# Fitting a nanobody to a Micrococcales BD-FAE-like protein

The site on this BD-FAE-like domain-containing protein from Micrococcales poses a mixed chemical problem. It is built mostly from loops, with aromatic rings and leucines lying among aspartates, arginines and histidines. A binder has to cover the nonpolar surface while giving the polar groups it buries something to replace water.

All structures and binding outcomes here are computed rather than measured.

Target sequence: MTDLLDLVAREPDAVLRYGAAPQQIADRYAARPPGRGPVVLVHGGFWRARWDRTHLRPLAAALADRGYDVLLPEYRRVGDPGGGWPGTGADVVALVAALPALVGAAPRTTLVGHSAGGHLALWSQAAHPSPHIGAVVALAGVADLRAAADLHLSDDAVLELLGDHPLAPADPLQLPAPPMPVTLMHGTDDSDVPPALGRAYAARHPRARLIELAGTDHFDLVDPRTPAFDTLLTLLP

Starting nanobody: QLQLVESGGGLVQAGGSMRLSCAASRNIRYILMGWHRQAPGKQRELVAKIFLRNKHEADSVKGRFTISRDNTKNTVYLQMNSLKVEDTAVYYCAAAPYSSSDDYWGQGTQVTVSS

Backbone model:
Amino acid sequence: MTDLLDLVAREPDAVLRYGAAPQQIADRYAARPPGRGPVVLVHGGFWRARWDRTHLRPLAAALADRGYDVLLPEYRRVGDPGGGWPGTGADVVALVAALPALVGAAPRTTLVGHSAGGHLALWSQAAHPSPHIGAVVALAGVADLRAAADLHLSDDAVLELLGDHPLAPADPLQLPAPPMPVTLMHGTDDSDVPPALGRAYAARHPRARLIELAGTDHFDLVDPRTPAFDTLLTLLP
Amino acid sequence: QLQLVESGGGLVQAGGSMRLSCAASRNIRYILMGWHRQAPGKQRELVAKIFLRNKHEADSVKGRFTISRDNTKNTVYLQMNSLKVEDTAVYYCAAAPYSSSDDYWGQGTQVTVSS
């Protein structure tokens, strides 16, 4: 199997701005052909500035080739001015609030997040639910911040994100479930974010759907050449 | 532990070309790999970085330097063309694994561009 490094992502059709900071931008991949609902795709990288949105451009282009109008936002991260908590979370909330201006009056958007982006997708709609979001999909999401902190994931990335801010208000597990449908997808072979985090979320929030993919690692979930892509498509309108 | 070994440095005439290599002690598939340089009296600066298929080359070298990788050999390359005297520096390979805050550095390789 060719790994993700062999994917050639075409350039975005546009780069849109949702705020004044350099990171408050989004790649747009226009639907080809038009006619399916919009998707916002939130990238991971344990909330750190060294990891930007561009590694998800192949997935964004693949979704657009299936007829979805895709936004792939950047956001301020740990290491950026104004990044970390709450700025990192606030940028996702601001992007969602800007959706009518960015993509027009449209059917409800599916908010898809990978890894740390899955944390942000879940958190944003639990804490600041939006009428513009019709569903949340977390791909290998960091859905249980207490467990992620206790396991010292990514050299204590949760502590680095939060600084002195309390964990519970940032933790999707501890917050009430978002009001729209939530689906978690997780690979059983994920060594970056244990599948146990998704299992804990689904146990606490029984209306959420958990889909575990056998033999699937952290990045297989965002590779459009794997069976994970077919599964993701079943979750979109 | 991740060990990085640079090779390919040396003396080259201005206008010439040189290729640096960085061999890693383990698989680099999900590792942000990069080249930095430090000229005499200057601070270390990013030259190029690569994660998956996403490349970035600094403005000062764009169009002249190209980063690439071969995951089967756990090796990252820096192809340097149209070399200038101001490219003279020690070049360091750097690695940042996705699930770690640790940065790993090679010992560096000297590149000297003579006029």

Residues are numbered sequentially along each chain, not by an antibody scheme. Every swap is in the nanobody and is judged against the parent, the best design at that point.

## 1. Y30→V

Y30, in CDR1, rests against target F219. According to the structural model, Y30→V leaves binding about the same, and the parent stays. Valine still reaches F219, which suggests that this contact does not require an aromatic ring.

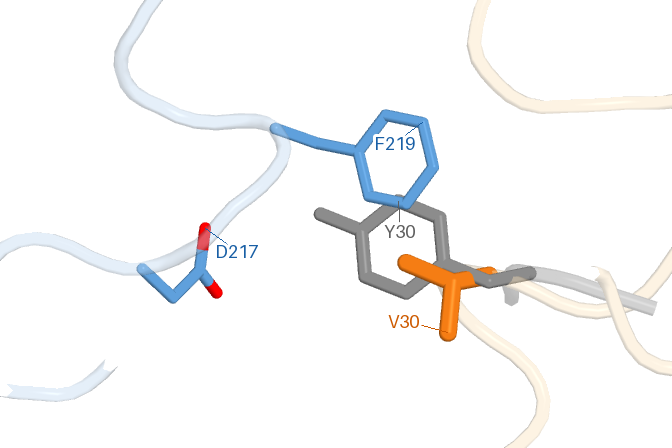
Y30→V near target D217 and F219, with the old side chain gray, the new one orange and target residues blue. Each close-up shows one of several predicted models, with close polar atoms joined by dashes; the description keeps to bonds found in a majority of the models.

## 2. S101→Q

S101, in CDR3, lies against target D155 and hydrogen-bonds to it through both backbone and side chain. The S101→Q variant's predicted affinity is roughly maintained, and serine is kept. Glutamine preserves the backbone bond but turns its side-chain bonding to target R48 and E160, plausibly an even trade.

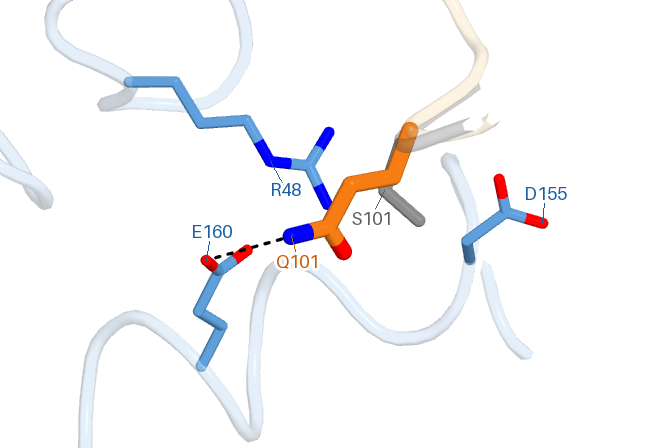
S101→Q with target R48, D155 and E160.

## 3. Y30→L

Leucine replaces the tyrosine that touches target F219. Relative to the parent, Y30→L is predicted to bind worse and is dropped. The model cannot place this variant reliably, so no contacts explain why leucine fares differently from valine.

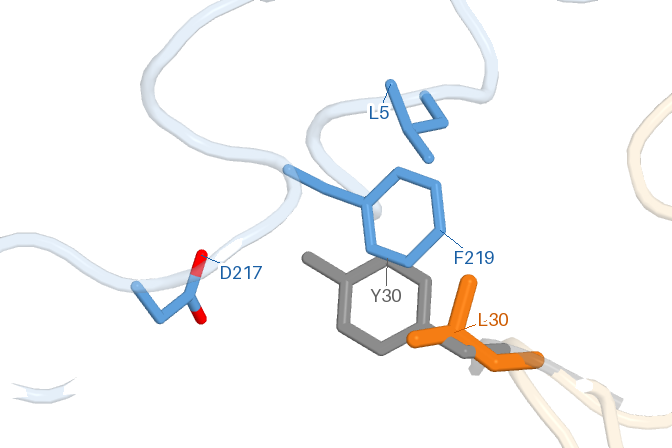
Y30→L with target L5, D217 and F219.

## 4. R53→G

R53, in CDR2, lies along target L5, D6 and L7 and hydrogen-bonds to the L7 backbone. In the prediction, R53→G far outperforms the parent and takes its place.

Glycine makes a backbone-to-backbone hydrogen bond with target L5. Packing also appears elsewhere: binder Y30 meets target D217, binder L52 meets F219, and binder Y98 meets H218. Removing a bulky side chain, or allowing the backbone more freedom, may let the whole nanobody settle closer.

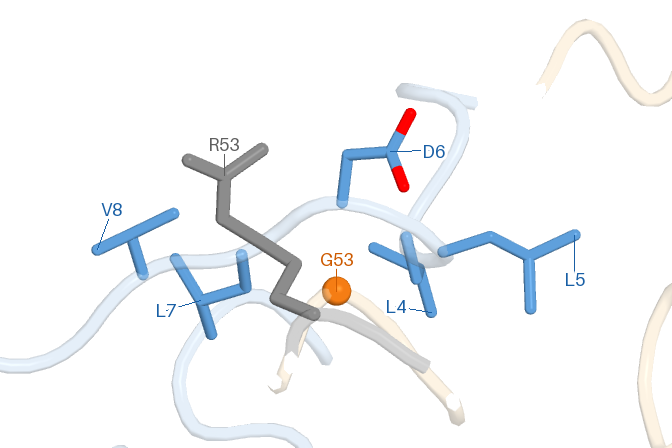
R53→G beside target L4 through V8.

## 5. Y98→W

Y98, in CDR3, sits in a pocket formed by target G45, F46, W51, H218 and F219, hydrogen-bonding to S115 and the G45 backbone. According to the model, Y98→W increases binding, and it joins G53 in the parent.

Tryptophan keeps that packing, extends it to target G44, H55 and D192, and hydrogen-bonds to H218. The larger ring system probably fills the pocket more completely, outweighing the loss of the tyrosine's hydrogen bonds and of the bond between binder G53 and target L5.

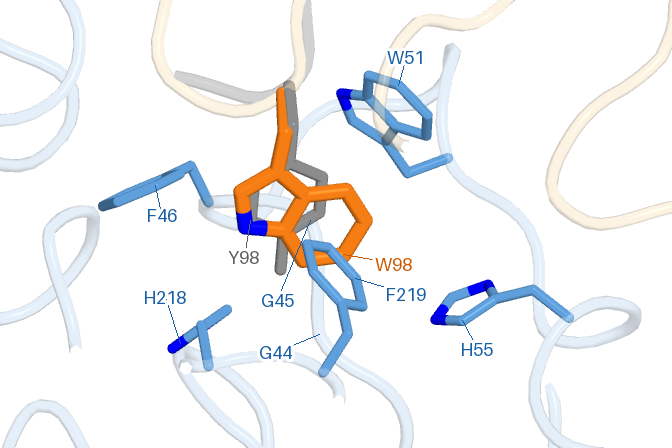
Y98→W among target G44, G45, F46, W51, H55, H218 and F219.

## 6. S100→W

S100, in CDR3, hydrogen-bonds to target D155 through its hydroxyl and to S154 through its backbone. The S100→W variant's computed affinity decreases, so serine stays. Tryptophan only grazes target R48, R50, S154 and D155, and binder W98 loses its bond to H218. New salt bridges from binder R29 to target D217 and D220 apparently cannot repay the lost hydrogen bonds.

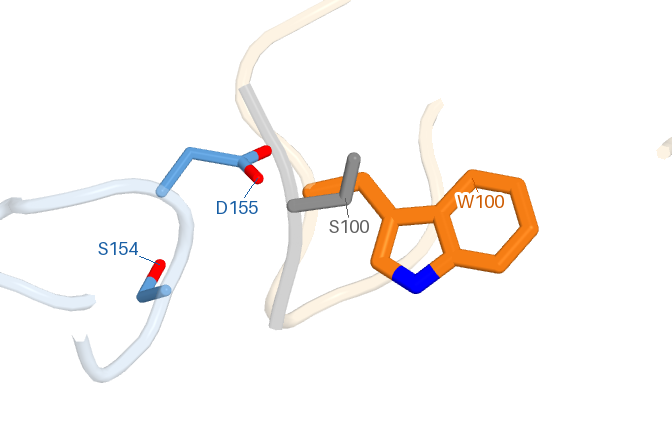
S100→W with target S154 and D155.

## 7. D103→E

D103, in CDR3, forms a salt bridge with target R50. D103→E is expected to bind about as well as the parent, which is retained. The longer glutamate merely brushes R50, while binder L32 picks up contact with that arginine. Either the bridge contributes little or shifts in packing compensate for it.

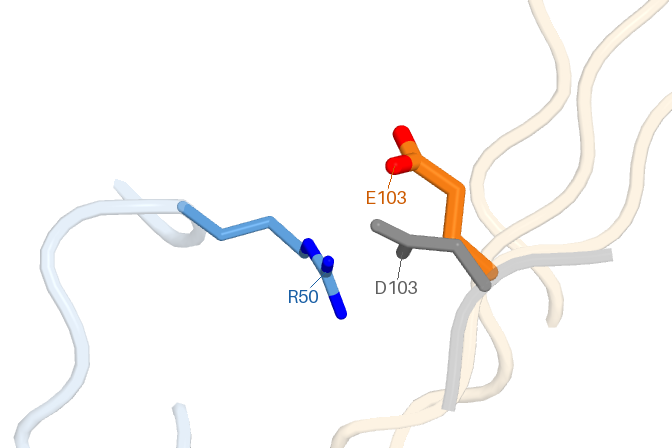
D103→E beside target R50.

## 8. L52→R

L52, in CDR2, leans on target F219. L52→R underperforms the parent in the model and is set aside. Arginine still touches F219, bonds to its backbone and forms salt bridges with target D3 and D223, but it also approaches the positive R225. Repulsion and the cost of partly burying a charge may outweigh the new pairings, as may the contacts with target D6 lost by binder G53, R69 and N71.

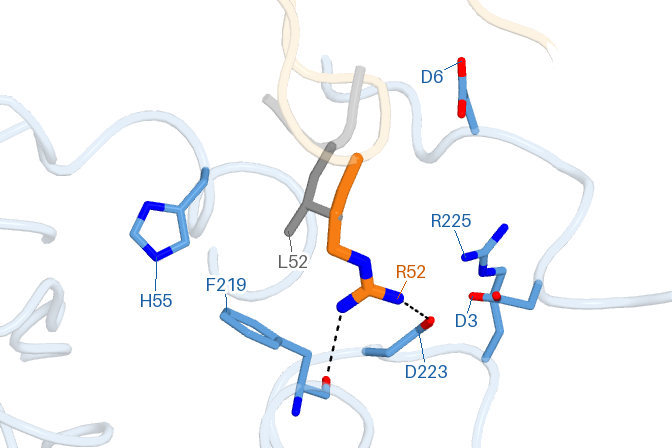
L52→R with target D3, D6, H55, F219, D223 and R225.

## 9. G53→L

In the parent, G53 hydrogen-bonds through its backbone to target D6. According to the model, G53→L greatly decreases binding, and glycine stays. Leucine contacts target P58 and R225 instead, while binder framework residues R69 and N71 lose their hold on D6. Since arginine also ranks far below glycine here, a large side chain seems to interfere with how CDR2 seats.

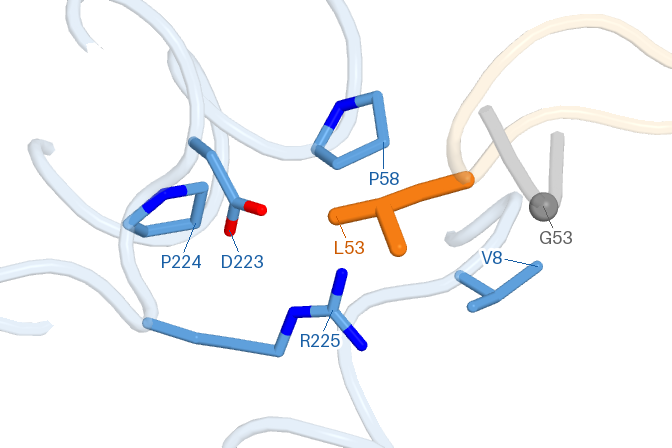
G53→L, with the old binder laid onto the new pose, near target V8, P58, D223, P224 and R225.

## 10. W98→M

W98 fills the pocket that includes target F46, W51, H55 and F219, and hydrogen-bonds to H218. The W98→M variant's predicted affinity falls sharply, and the parent stands. Methionine retains packing with target G45, W51 and F219 and adds a backbone bond to S154, but gives up the rest of the pocket. A thin, flexible chain is probably a poor substitute for a broad, flat ring.

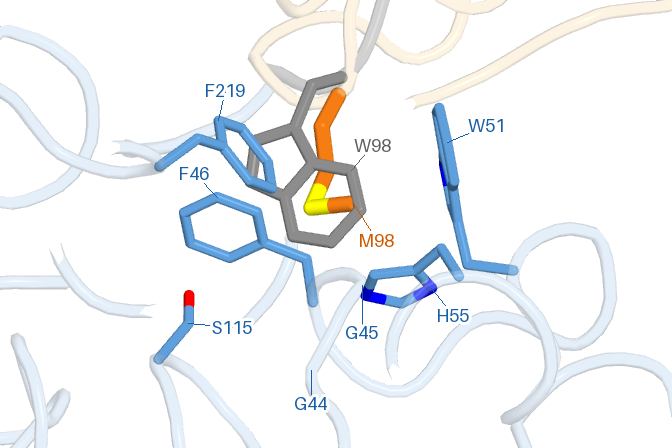
W98→M among target G44, G45, F46, W51, H55, S115 and F219.

## 11. W98→I

This swap puts a branched aliphatic side chain where the indole spans target G44 to H218. Relative to the parent, W98→I is predicted to bind far worse and is not kept. Isoleucine touches target G45, F46, W51, D192 and F219 but misses G44, H55 and H218. Hydrophobicity alone appears insufficient without the ring's reach and its hydrogen-bond donor.

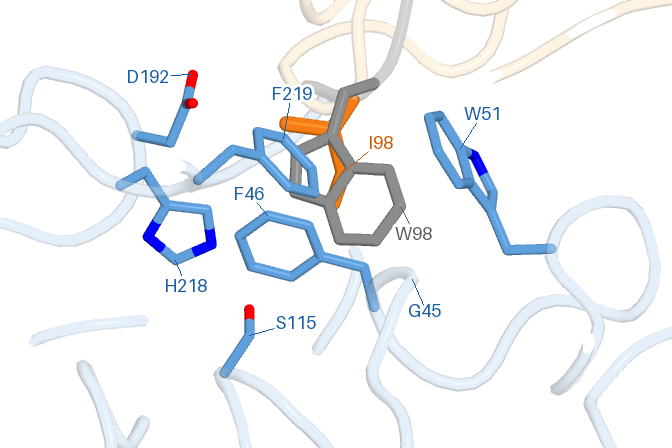
W98→I among target G45, F46, W51, S115, D192, H218 and F219.

## 12. S99→M

S99, in CDR3, hydrogen-bonds to target D192. S99→M falls behind the parent in modelled binding, so serine remains. Methionine lies against target F46, S154 and D192 without replacing that bond. Covering a carboxylate while taking away its partner is a likely cost, though binder G53 and N71 also lose their bonds to target D6.

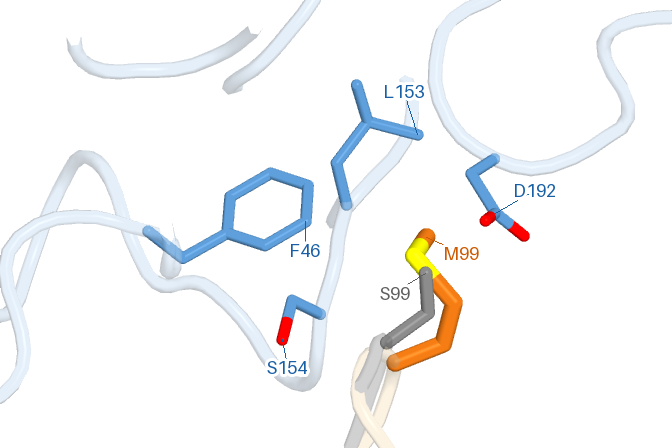
S99→M with target F46, L153, S154 and D192.

## 13. L52→W

Here the leucine against target F219 becomes a large aromatic residue. According to the model, L52→W strongly decreases binding, and leucine is retained. Tryptophan touches target F219 and D223, but binder G53 and R69 lose contact with D6. Arginine at this position disturbs the same region, suggesting that extra bulk displaces its neighbours regardless of charge.

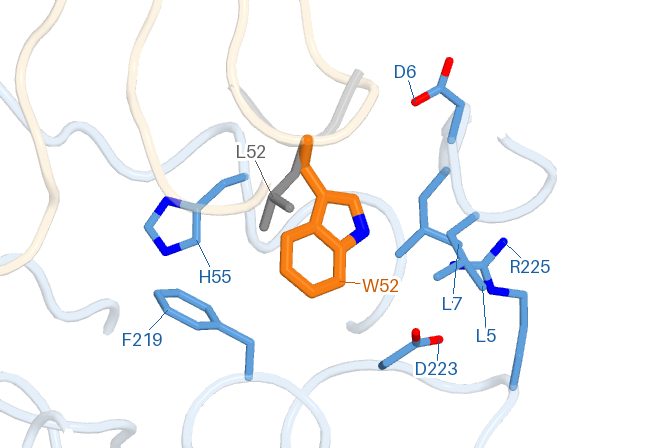
L52→W with target L5, D6, L7, H55, F219, D223 and R225.

## 14. N54→R

N54, in CDR2, rests against T54 in a target helix. The N54→R variant's computed affinity drops steeply, leaving the parent unchanged. Arginine still touches target T54 but brings its charge close to R57, and binder G53 and R69 again let go of D6. Repulsion and size could both contribute.

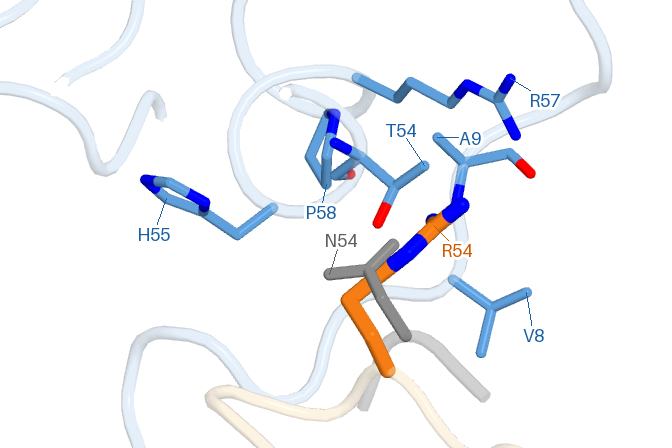
N54→R with target V8, A9, T54, H55, R57 and P58.

## 15. N54→S

The same asparagine, which in the parent touches target T54 without hydrogen-bonding to it, becomes serine. Relative to the parent, N54→S is predicted to bind better, and it is carried forward. Serine keeps the packing and adds a hydrogen bond to T54, while binder N71 gains one to the target L4 backbone. The short hydroxyl side chain probably suits the spacing better than the amide.

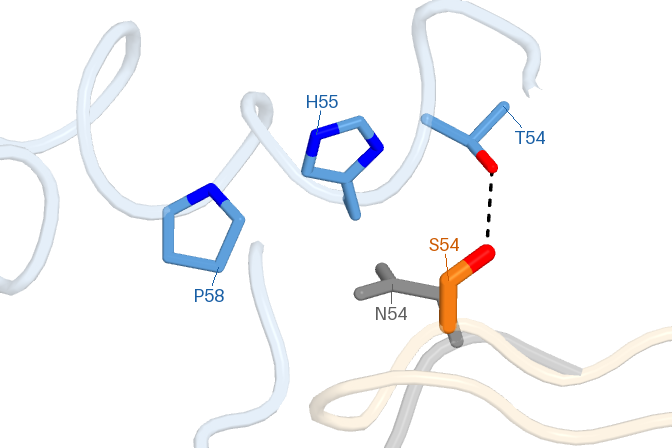
N54→S with target T54, H55 and P58.

## 16. W98→V

With S54 in the parent, W98 still occupies the aromatic pocket and bonds to target H218. W98→V falls far short of the parent in predicted binding, and tryptophan stays. Like isoleucine, valine misses target G44, H55 and H218. Binder S99 also loses its bond to D192, and binder S100 its bond to S154, so underfilling the pocket may unsettle the adjoining loop.

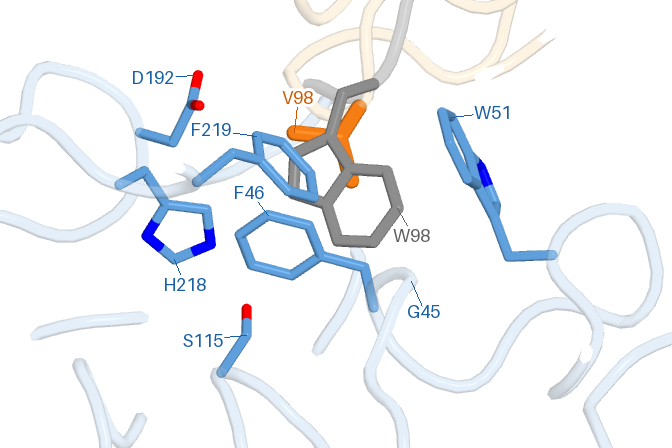
W98→V among target G45, F46, W51, S115, D192, H218 and F219.

## The resulting design

The best design is R53→G + Y98→W + N54→S. It is predicted to bind far better than the start, and its interface is modelled with confidence.

Final nanobody: QLQLVESGGGLVQAGGSMRLSCAASRNIRYILMGWHRQAPGKQRELVAKIFLGSKHEADSVKGRFTISRDNTKNTVYLQMNSLKVEDTAVYYCAAAPWSSSDDYWGQGTQVTVSS

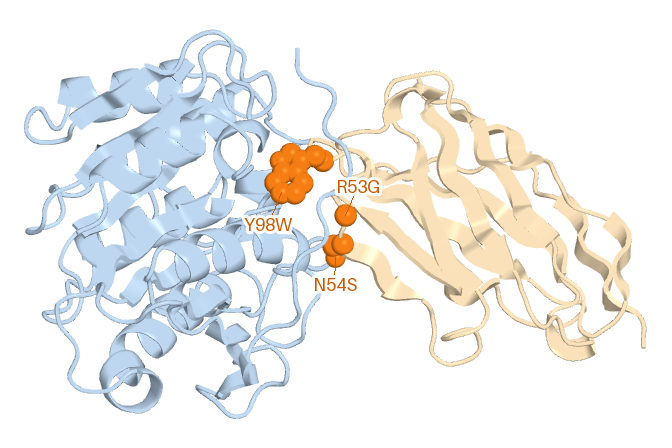
The whole final complex, with the target pale blue, the binder pale orange and the side chains that differ from the start as orange spheres.

## What this target wants from a binder

The predictions favor a large aromatic anchor at binder position 98. Tryptophan reaches across the pocket lined by target F46, W51, H55 and F219 and hydrogen-bonds to H218. Tyrosine ranks below it, and methionine, isoleucine and valine far below. Next to the anchor, the model prefers serines at 99 and 100, bonded to target D192 and D155, over the larger nonpolar residues tried.

In CDR2 the predictions favor compact residues: leucine at 52 against target F219, glycine at 53, and serine at 54 bonded to target T54. This arrangement accommodates contacts from binder framework residues R69 and N71 to the target's N-terminal loop. There is some latitude elsewhere, since Y30→V, S101→Q and D103→E are each about neutral in the parent tested, although Y30→L ranks lower.

The changes to avoid, on this computed evidence, are shrinking the anchor, adding bulk at binder positions 52 to 54, and placing positive charge beside target R57 or R225. A new salt bridge is no guarantee of better predicted binding when the same swap costs contacts elsewhere.